The target was the bacterial flagellar assembly factor FliW.

Target sequence: MSGNVRTVSTTRFGLLEVGDDAMVRFPKGIPAFEDHTEWAFVGEDDSPVKWLQSLKDGDVALPVCPPHLILPSYQAKLTADDLKIIEASSEDELGIMVVLTIPGNVAEMTANLRAPLIFNYIKQLGCQVILSNEEYSVRHRVFAPGVPEASPCGGGEGS

Starting nanobody, with residues numbered sequentially along the chain: QVQLQESGGGLVQAGGSLRLSCTTSGFTLSNNVMSWFRQAPGEEREFVGAINLIGGGTDYADSVKGRFTISRDNAKNTFYLQMNSLKTEDTAVYYCAKTEYRFEGNRFKEYIYWGQGTQVTVSS

Backbone model:
């Protein structure tokens, strides 16, 4: 049994109890949240979307998912400096997630494929990496747009 | 039980076309990342293309963009690869794959289920 449980009051999840095994530390924080170094994964095991909940500010939670669910060919080229931040070794289990932006119209959901979150699950460390290759978008559309049927400017056959 | 079976391989002349099928059972086709891979003799298995799980978009390796098209027919539980303008370097065993993602504890896990493969041979 984990010896430590931390309780955090959150806007999205109410009073949240976080065990040591759900925690992840970002030594450099996340851009826009540089002073937030302690985070936790929240969400159902069978959901592809998780929430990365700030333990500093209960109002801050970021929706994340594996980028390969959106773009199966996705590859993040990490530098030695990136791997050093999360203390990666050859025996560690590493993971990759991307932050989603979920607007009121879910069909307009985007993912930041340019700046993935990289996790060392063994050492429970994470960092956000800004990839140098310009082919990945910060606002990649998660849902491929169909022919817009209702758009007066875009026009489908039935418009 | 997840099952994937490829068909439609064969011998075709360069510049020709071929359509591969992947008949599936044991899962709902529209709820999974479905991919095509290929492996030439002595080479590692190479990504060809995929239909993603979220959004239903398609993604292709650079070597096949504009020539290959992936589609699916959910009513028939069948996943397709239409190959046009074939080149001798497209000669390979082609595999259908299902990729399943599970969040187990604090970890993201990837599971890949492979079909048996179908031979495509492109002659000059």
């Amino acid at each position: 049994m984990s010896g430590n449980v931390r309780t955090v009051s959150t806007t999205r999840f109410g009073l949240l109890e976080v065990g040591d095994d759900a925690m992840v530390r970002f030594p450099k924080g996340i851009p826009a949240f540089e002073d937030h170094t302690e985070w936790a994964f929240v969400g159902e095991d069978d959901s592809p979307v998780k929430w990365l909940q700030s333990l500093k500010d209960g109002d801050v939670a970021l929706p994340v998912c594996p980028p390969h669910l959106i773009l199966p060919s996705y590859q993040a080229k990490l530098t030695a400096d990136d791997l050093k931040i999360i203390e990666a070794s050859s025996e560690d289990e590493l993971g990759i997630m991307v932050v989603l932006t979920i607007p009121g119209n879910v069909a307009e959901m985007t993912a930041n494929l340019r700046a993935p979150l990289i996790f060392n699950y063994i050492k429970q460390l994470g960092c956000q990496v800004i990839l140098s290759n310009e082919e990945y978008s910060v606002r990649h559309r998660v849902f491929a747009p169909g022919v817009p049927e209702a758009s007066p400017c875009g026009g489908g056959e039935g418009s | 039980q997840v099952q994937l079976q490829e068909s439609g391989g064969g011998l075709v002349q360069a510049g020709g076309s071929l359509r591969l099928s992947c008949t599936t059972s044991g899962f709902t086709l529209s709820n999974n990342v479905m991919s095509w891979f290929r492996q030439a003799p002595g080479e590692e298995r190479e990504f060809v293309g995929a239909i993603n799980l979220i959004g239903g978009g398609t993604d292709y390796a650079d070597s096949v963009k504009g020539r290959f098209t992936i589609s699916r027919d959910n009513a028939k539980n069948t996943f397709y690869l239409q190959m046009n303008s074939l080149k001798t370097e497209d000669t390979a065993v082609y595999y259908c794959a299902k990729t399943e993602y599970r969040f187990e504890g604090n970890r993201f896990k990837e599971y890949i289920y492979w079909g048996q493969g179908t031979q495509v041979t492109v002659s000059s």

However plausible, the structures and binding effects described here were computed, not measured.

## Design 1: Phe103→Arg

Our model suggested that Phe103→Arg, in the binder's CDR3, hindered recognition of the target. The phenylalanine had rested against FliW's Phe41, Asp45, Lys50 and Met97, whereas the arginine variant could not be placed reliably. A positive charge may have been a poor match for a partly hydrophobic patch that already held a lysine.

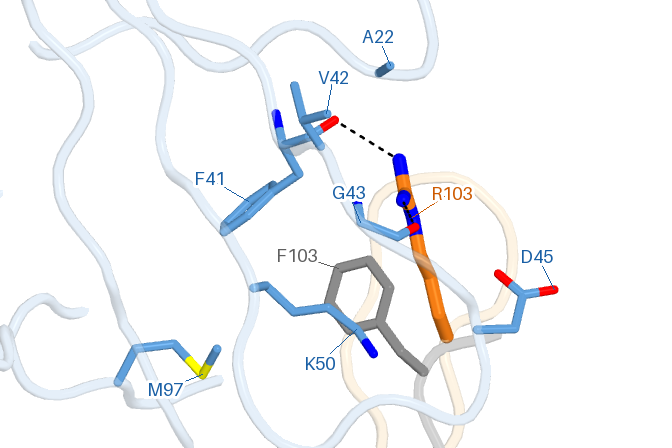
Phe103→Arg, with the old side chain in gray, the new one in orange, and target residues including Phe41, Asp45, Lys50 and Met97 in blue. Throughout, dashed lines are the polar contacts of just the one model drawn; the text goes by what most predictions agree on, which may be fewer bonds.

## Design 2: Asp59→Ala and Asn106→Pro

Versus the incumbent, still the starting nanobody, the variant with Asp59→Ala in CDR2 and Asn106→Pro in CDR3 was predicted to be a far weaker binder. The aspartate had hydrogen-bonded to target Ser73, and the asparagine to the backbone of target Asp21. Neither new side chain could form such bonds, but no dependable pose emerged, and the loss could not be assigned to either mutation alone.

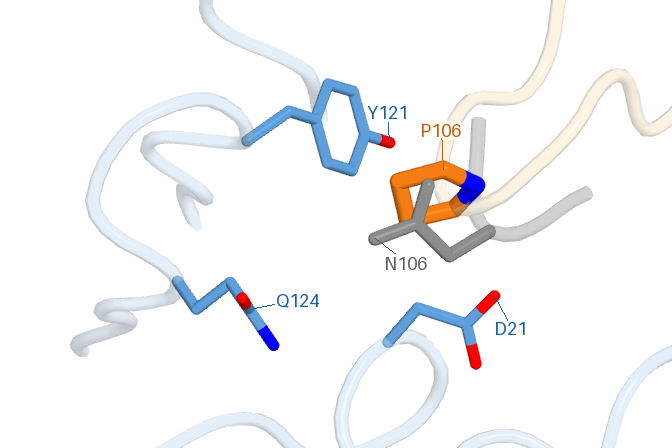
Asn106→Pro, shown with target Asp21, Tyr121 and Gln124.

## Design 3: Arg107→Thr

Arg107→Thr, in CDR3, appeared to impair predicted binding. The arginine had lain against target Glu93 and Tyr121, forming a salt bridge with the glutamate. Threonine offered neither that reach nor that charge, although its own contacts remained uncertain.

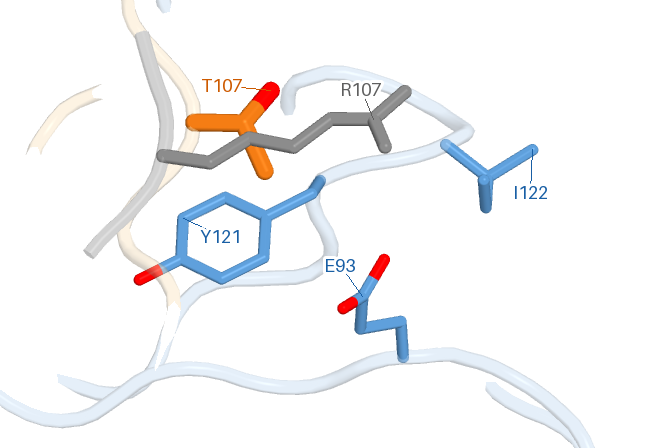
Arg107→Thr, shown with target Glu93, Tyr121 and Ile122.

## Design 4: Phe103→His

Per the model, Phe103→His probably impaired recognition of FliW. The variant had no trustworthy pose. Histidine kept a flat ring, but a smaller and more polar one, which plausibly suited target Phe41 and Met97 less well than phenylalanine had.

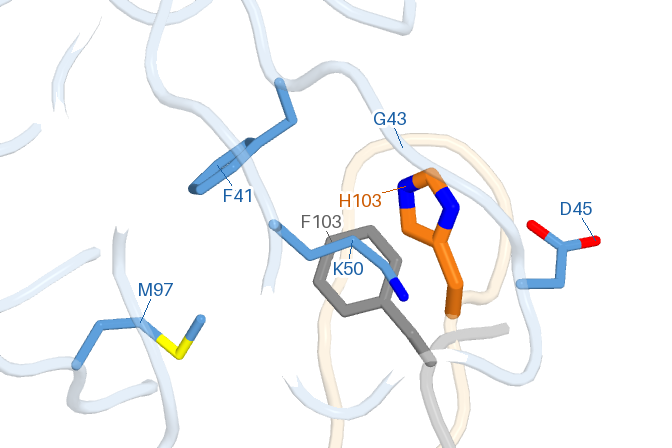
Phe103→His among target Phe41, Asp45, Lys50 and Met97.

## Design 5: Arg107→Tyr

Where Arg107→Tyr was made, the binder's computed affinity slipped. Tyrosine supplied bulk but could not reproduce the salt bridge to target Glu93. Like threonine, it left the binding geometry unresolved, so the missing charge was only a possible explanation.

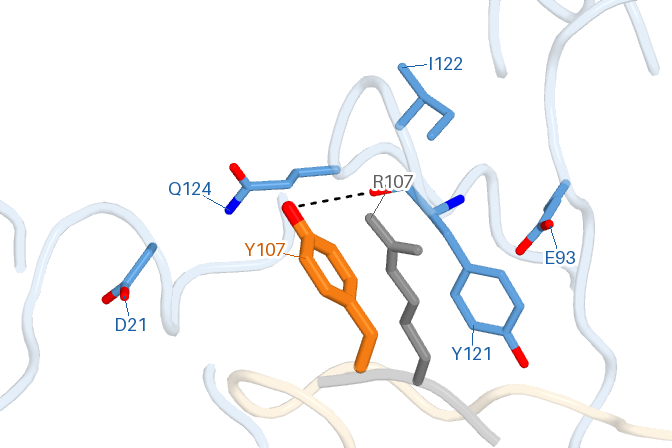
Arg107→Tyr, with target residues including Glu93, Tyr121 and Ile122.

## Design 6: Asn52→Ala

With Asn52→Ala applied in CDR2, binding was expected to strengthen greatly. The asparagine had touched target Leu69 and hydrogen-bonded to the backbone of Ile70. Alanine instead sat against target Ile70 and Pro72, the pose shifted, and binder Ile54 gained contacts with target Cys65 and Ile70.

A small nonpolar side chain probably let the loop settle onto this hydrophobic surface, more than repaying the lost hydrogen bond. This design became the incumbent.

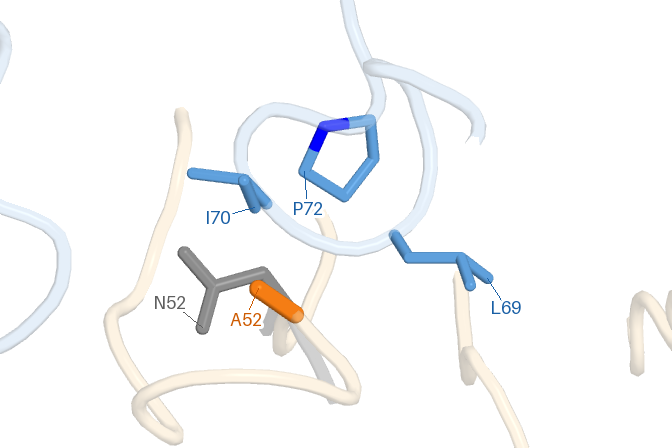
Asn52→Ala beside target Leu69, Ile70 and Pro72.

## Design 7: Phe103→Trp and Arg107→Gly

Our model suggested that Phe103→Trp and Arg107→Gly together enhanced recognition. In the incumbent, the phenylalanine had touched only target Phe41 and Lys50; the larger tryptophan also reached Asp45 and Met97. Glycine gave up the salt bridge to target Glu93 and only grazed Tyr121. Binder Asn106 left target Asp21 and Ala22 to hydrogen-bond with the Tyr121 backbone, while binder Phe108 picked up target Pro48.

Broader aromatic packing, a more flexible loop, or both could have helped, since neither mutation was tested alone. Both were carried forward with Ala52.

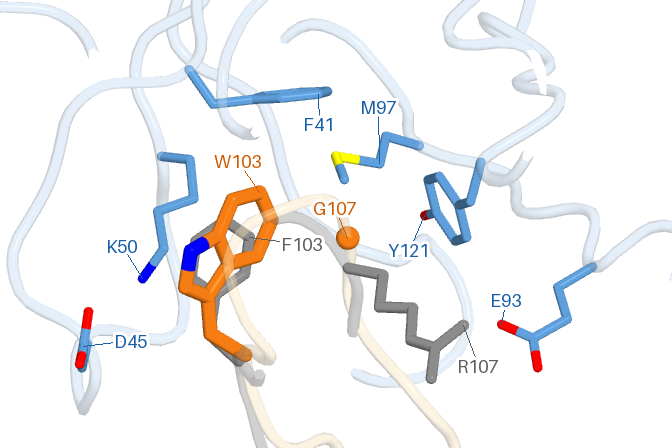
Phe103→Trp and Arg107→Gly, with target Phe41, Asp45, Lys50, Glu93, Met97 and Tyr121.

## Design 8: Gly107→Leu

Against the incumbent, the Gly107→Leu variant was predicted to be the weaker binder. Leucine made more contact than glycine, meeting target Glu93 and Tyr121, but the pose moved. The hydrogen bond from binder Asn106 switched from target Tyr121 back to Asp21, binder Tyr101 lost target Pro66, and binder Phe108 lost target Pro48. These changes along CDR3 apparently outweighed the local gain.

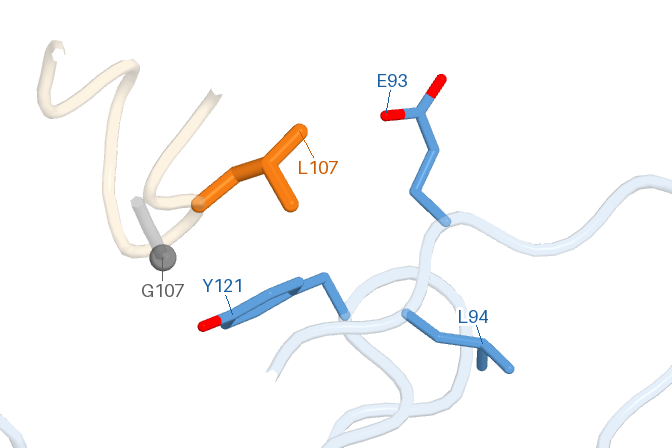
Gly107→Leu, shown with target Glu93, Leu94 and Tyr121.

## Design 9: Val33→Tyr and Ala52→Tyr

Val33→Tyr in CDR1, combined with Ala52→Tyr in CDR2, appeared to impair modelled binding severely. The valine had contacted target Leu69 and Pro72, and the alanine Ile70 and Pro72. No convincing complex was found for the variant. Two large rings probably overcrowded this closely fitted region, though either might have been mainly responsible.

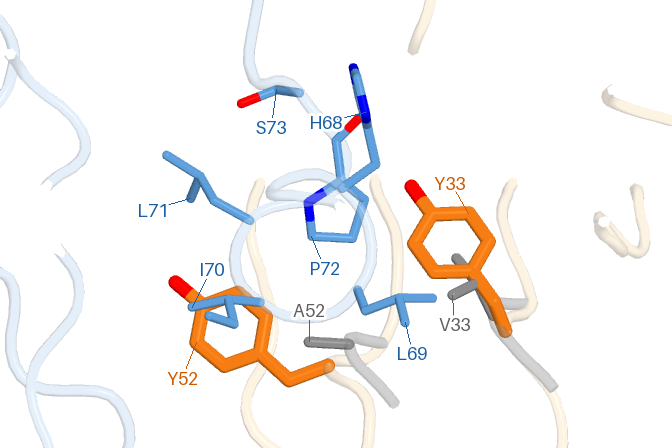
Val33→Tyr and Ala52→Tyr laid onto the incumbent's pose, with target residues His68 through Ser73.

## Design 10: Asp59→Gly

Per the model, Asp59→Gly in CDR2 sharply impaired recognition. The aspartate had lain along target Leu71, Pro72 and Ser73, hydrogen-bonding to both the backbone and the side chain of the serine. Glycine kept no stable contact. This single mutation pointed to the aspartate as a polar anchor, consistent with design 2.

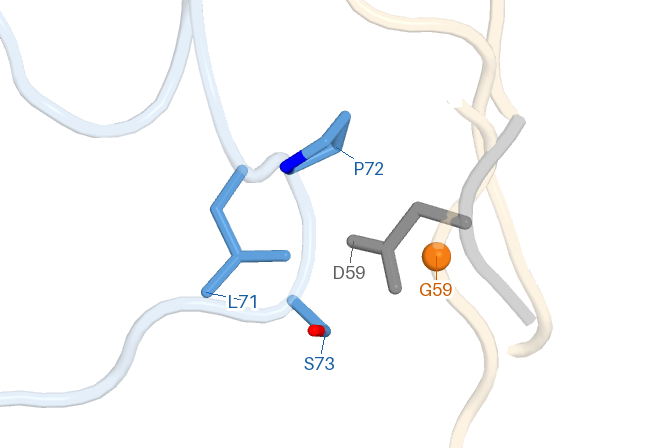
Asp59→Gly beside target Leu71, Pro72 and Ser73.

## Design 11: Gly107→His

With Gly107→His, predicted affinity climbed. Histidine rested against target Tyr121, which glycine had scarcely reached. Binder Lys109 lost its salt bridge to target Glu93, suggesting that this pairing was dispensable here. The ring probably helped by adding contact without the displacement seen with leucine. The new incumbent carried Ala52, Trp103 and His107.

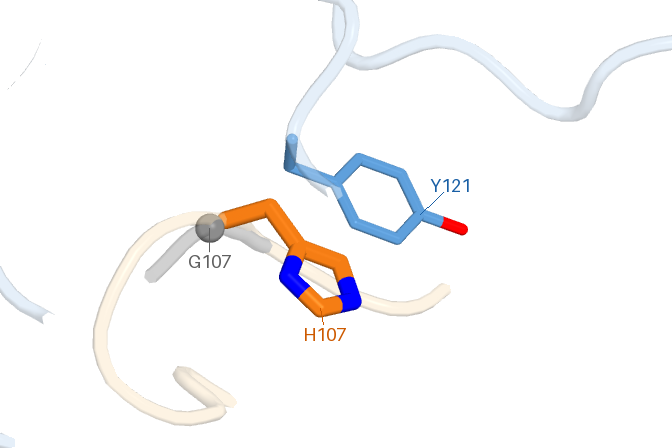
Gly107→His beside target Tyr121.

## Design 12: Phe108→Met

When Phe108→Met was applied in CDR3, binding was expected to weaken. Methionine retained the contacts with target Lys50, Pro66 and Met97 but missed Pro48. Binder Asn106 also abandoned the backbone of target Tyr121 for Asp21 and Ala22. A rigid ring may have covered this surface and braced the loop better than a flexible chain.

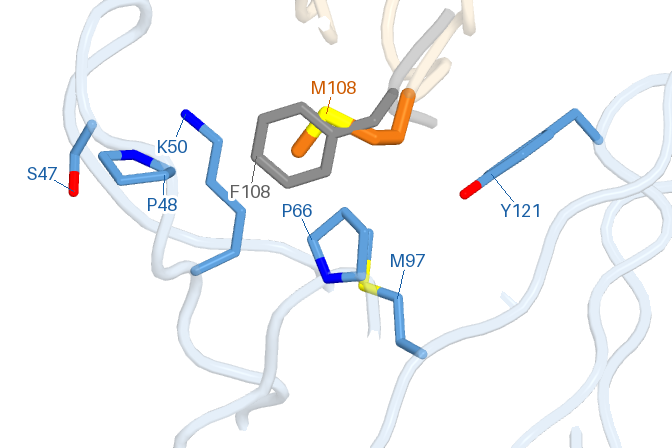
Phe108→Met, with target residues including Pro48, Lys50, Pro66 and Met97.

## Design 13: Gly55→Ser

Our model suggested that Gly55→Ser, in CDR2, hindered recognition. Glycine had only brushed target Val142 and Phe143. Serine pressed against Val142 and formed hydrogen bonds with the target backbone at Leu69 and Ala144.

However, the pose shifted. Binder Leu53 lost its backbone hydrogen bond with target Leu69, binder Val33 lost contact with the same leucine, and binder Ala52 traded target Ile70 for Leu69. The new bonds seemed to come at the cost of a better overall fit.

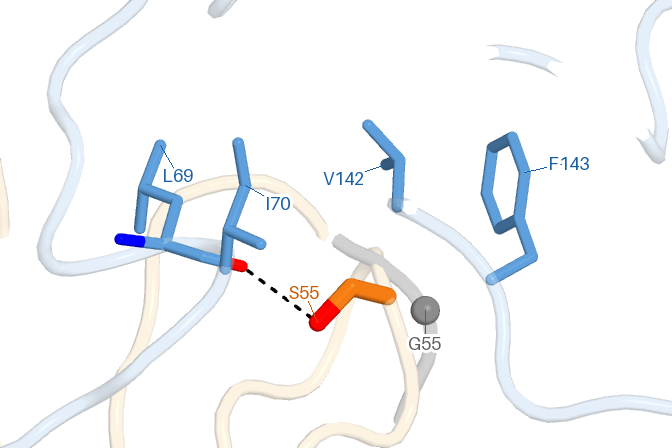
Gly55→Ser among target Leu69, Ile70, Val142 and Phe143.

## Design 14: His107→Phe

Versus the incumbent, the His107→Phe variant was predicted to bind far more weakly. Phenylalanine touched target Glu93 as well as Tyr121 and, like leucine, altered the pose. Binder Asn106 lost its hydrogen bond to the Tyr121 backbone, while binder Tyr101 and Phe108 lost target His68 and Pro48, respectively. A bulky nonpolar group may have fitted poorly beside the glutamate, where the smaller, polar histidine had been accommodated.

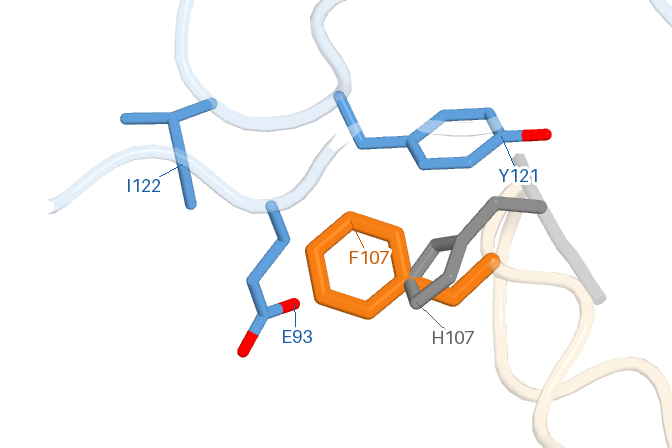
His107→Phe, shown with target Glu93, Tyr121 and Ile122.

## Design 15: Thr58→Leu

Thr58→Leu, in CDR2, appeared to have essentially no effect on predicted binding. Neither side chain engaged the target consistently, which probably explained the tolerance. The incumbent was retained.

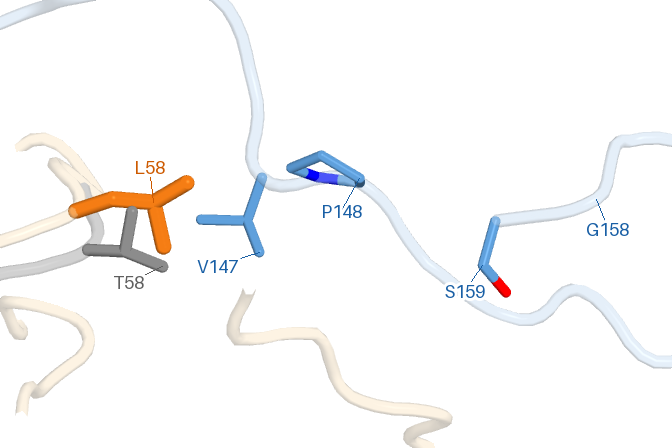
Thr58→Leu, shown with target Val147, Pro148, Gly158 and Ser159.

## The best design and what FliW favored

Design 11 ranked best overall, differing from the start by Asn52→Ala, Phe103→Trp and Arg107→His. It was predicted to bind far better than the starting nanobody, with a confidently modelled interface.

Final sequence: QVQLQESGGGLVQAGGSLRLSCTTSGFTLSNNVMSWFRQAPGEEREFVGAIALIGGGTDYADSVKGRFTISRDNAKNTFYLQMNSLKTEDTAVYYCAKTEYRWEGNHFKEYIYWGQGTQVTVSS

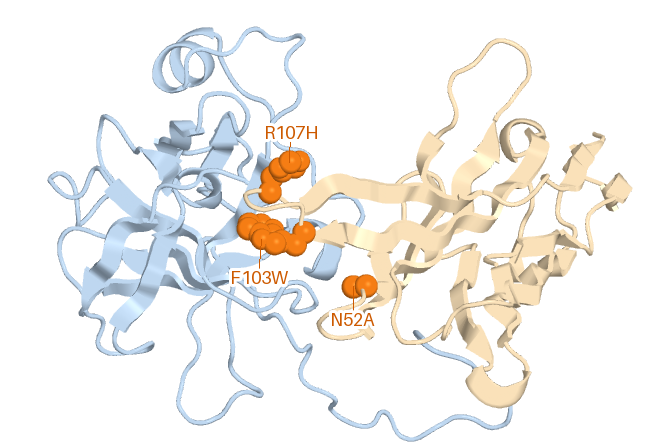
The whole final complex, with the target in pale blue, the binder in pale orange, and side chains that differ from the start as orange spheres.

Along FliW's stretch from Leu69 to Ser73, the predictions favored close nonpolar packing with a polar anchor. On the binder, that meant a small alanine at 52, glycine at 55, and aspartate at 59 to hydrogen-bond with the target serine. Binder Val33, Phe47, Ala50, Leu53, Ile54 and Tyr101 supplied the surrounding packing, though none was varied alone.

In CDR3, the predictions favored large aromatic side chains: Trp103 against target Phe41, Asp45 and Lys50, and Phe108 across target Pro48, Lys50, Pro66 and Met97. Histidine was preferred at binder position 107, where it met target Tyr121 while preserving the hydrogen bond from neighboring Asn106.

The predictions argued against arginine or histidine at binder position 103, methionine at 108, and leucine or phenylalanine at 107, where threonine and tyrosine also fared poorly in the starting background. They likewise disfavored paired tyrosines at 33 and 52, and removal of Asp59. Extra local contacts did not pay off when they pulled the rest of the interface out of place.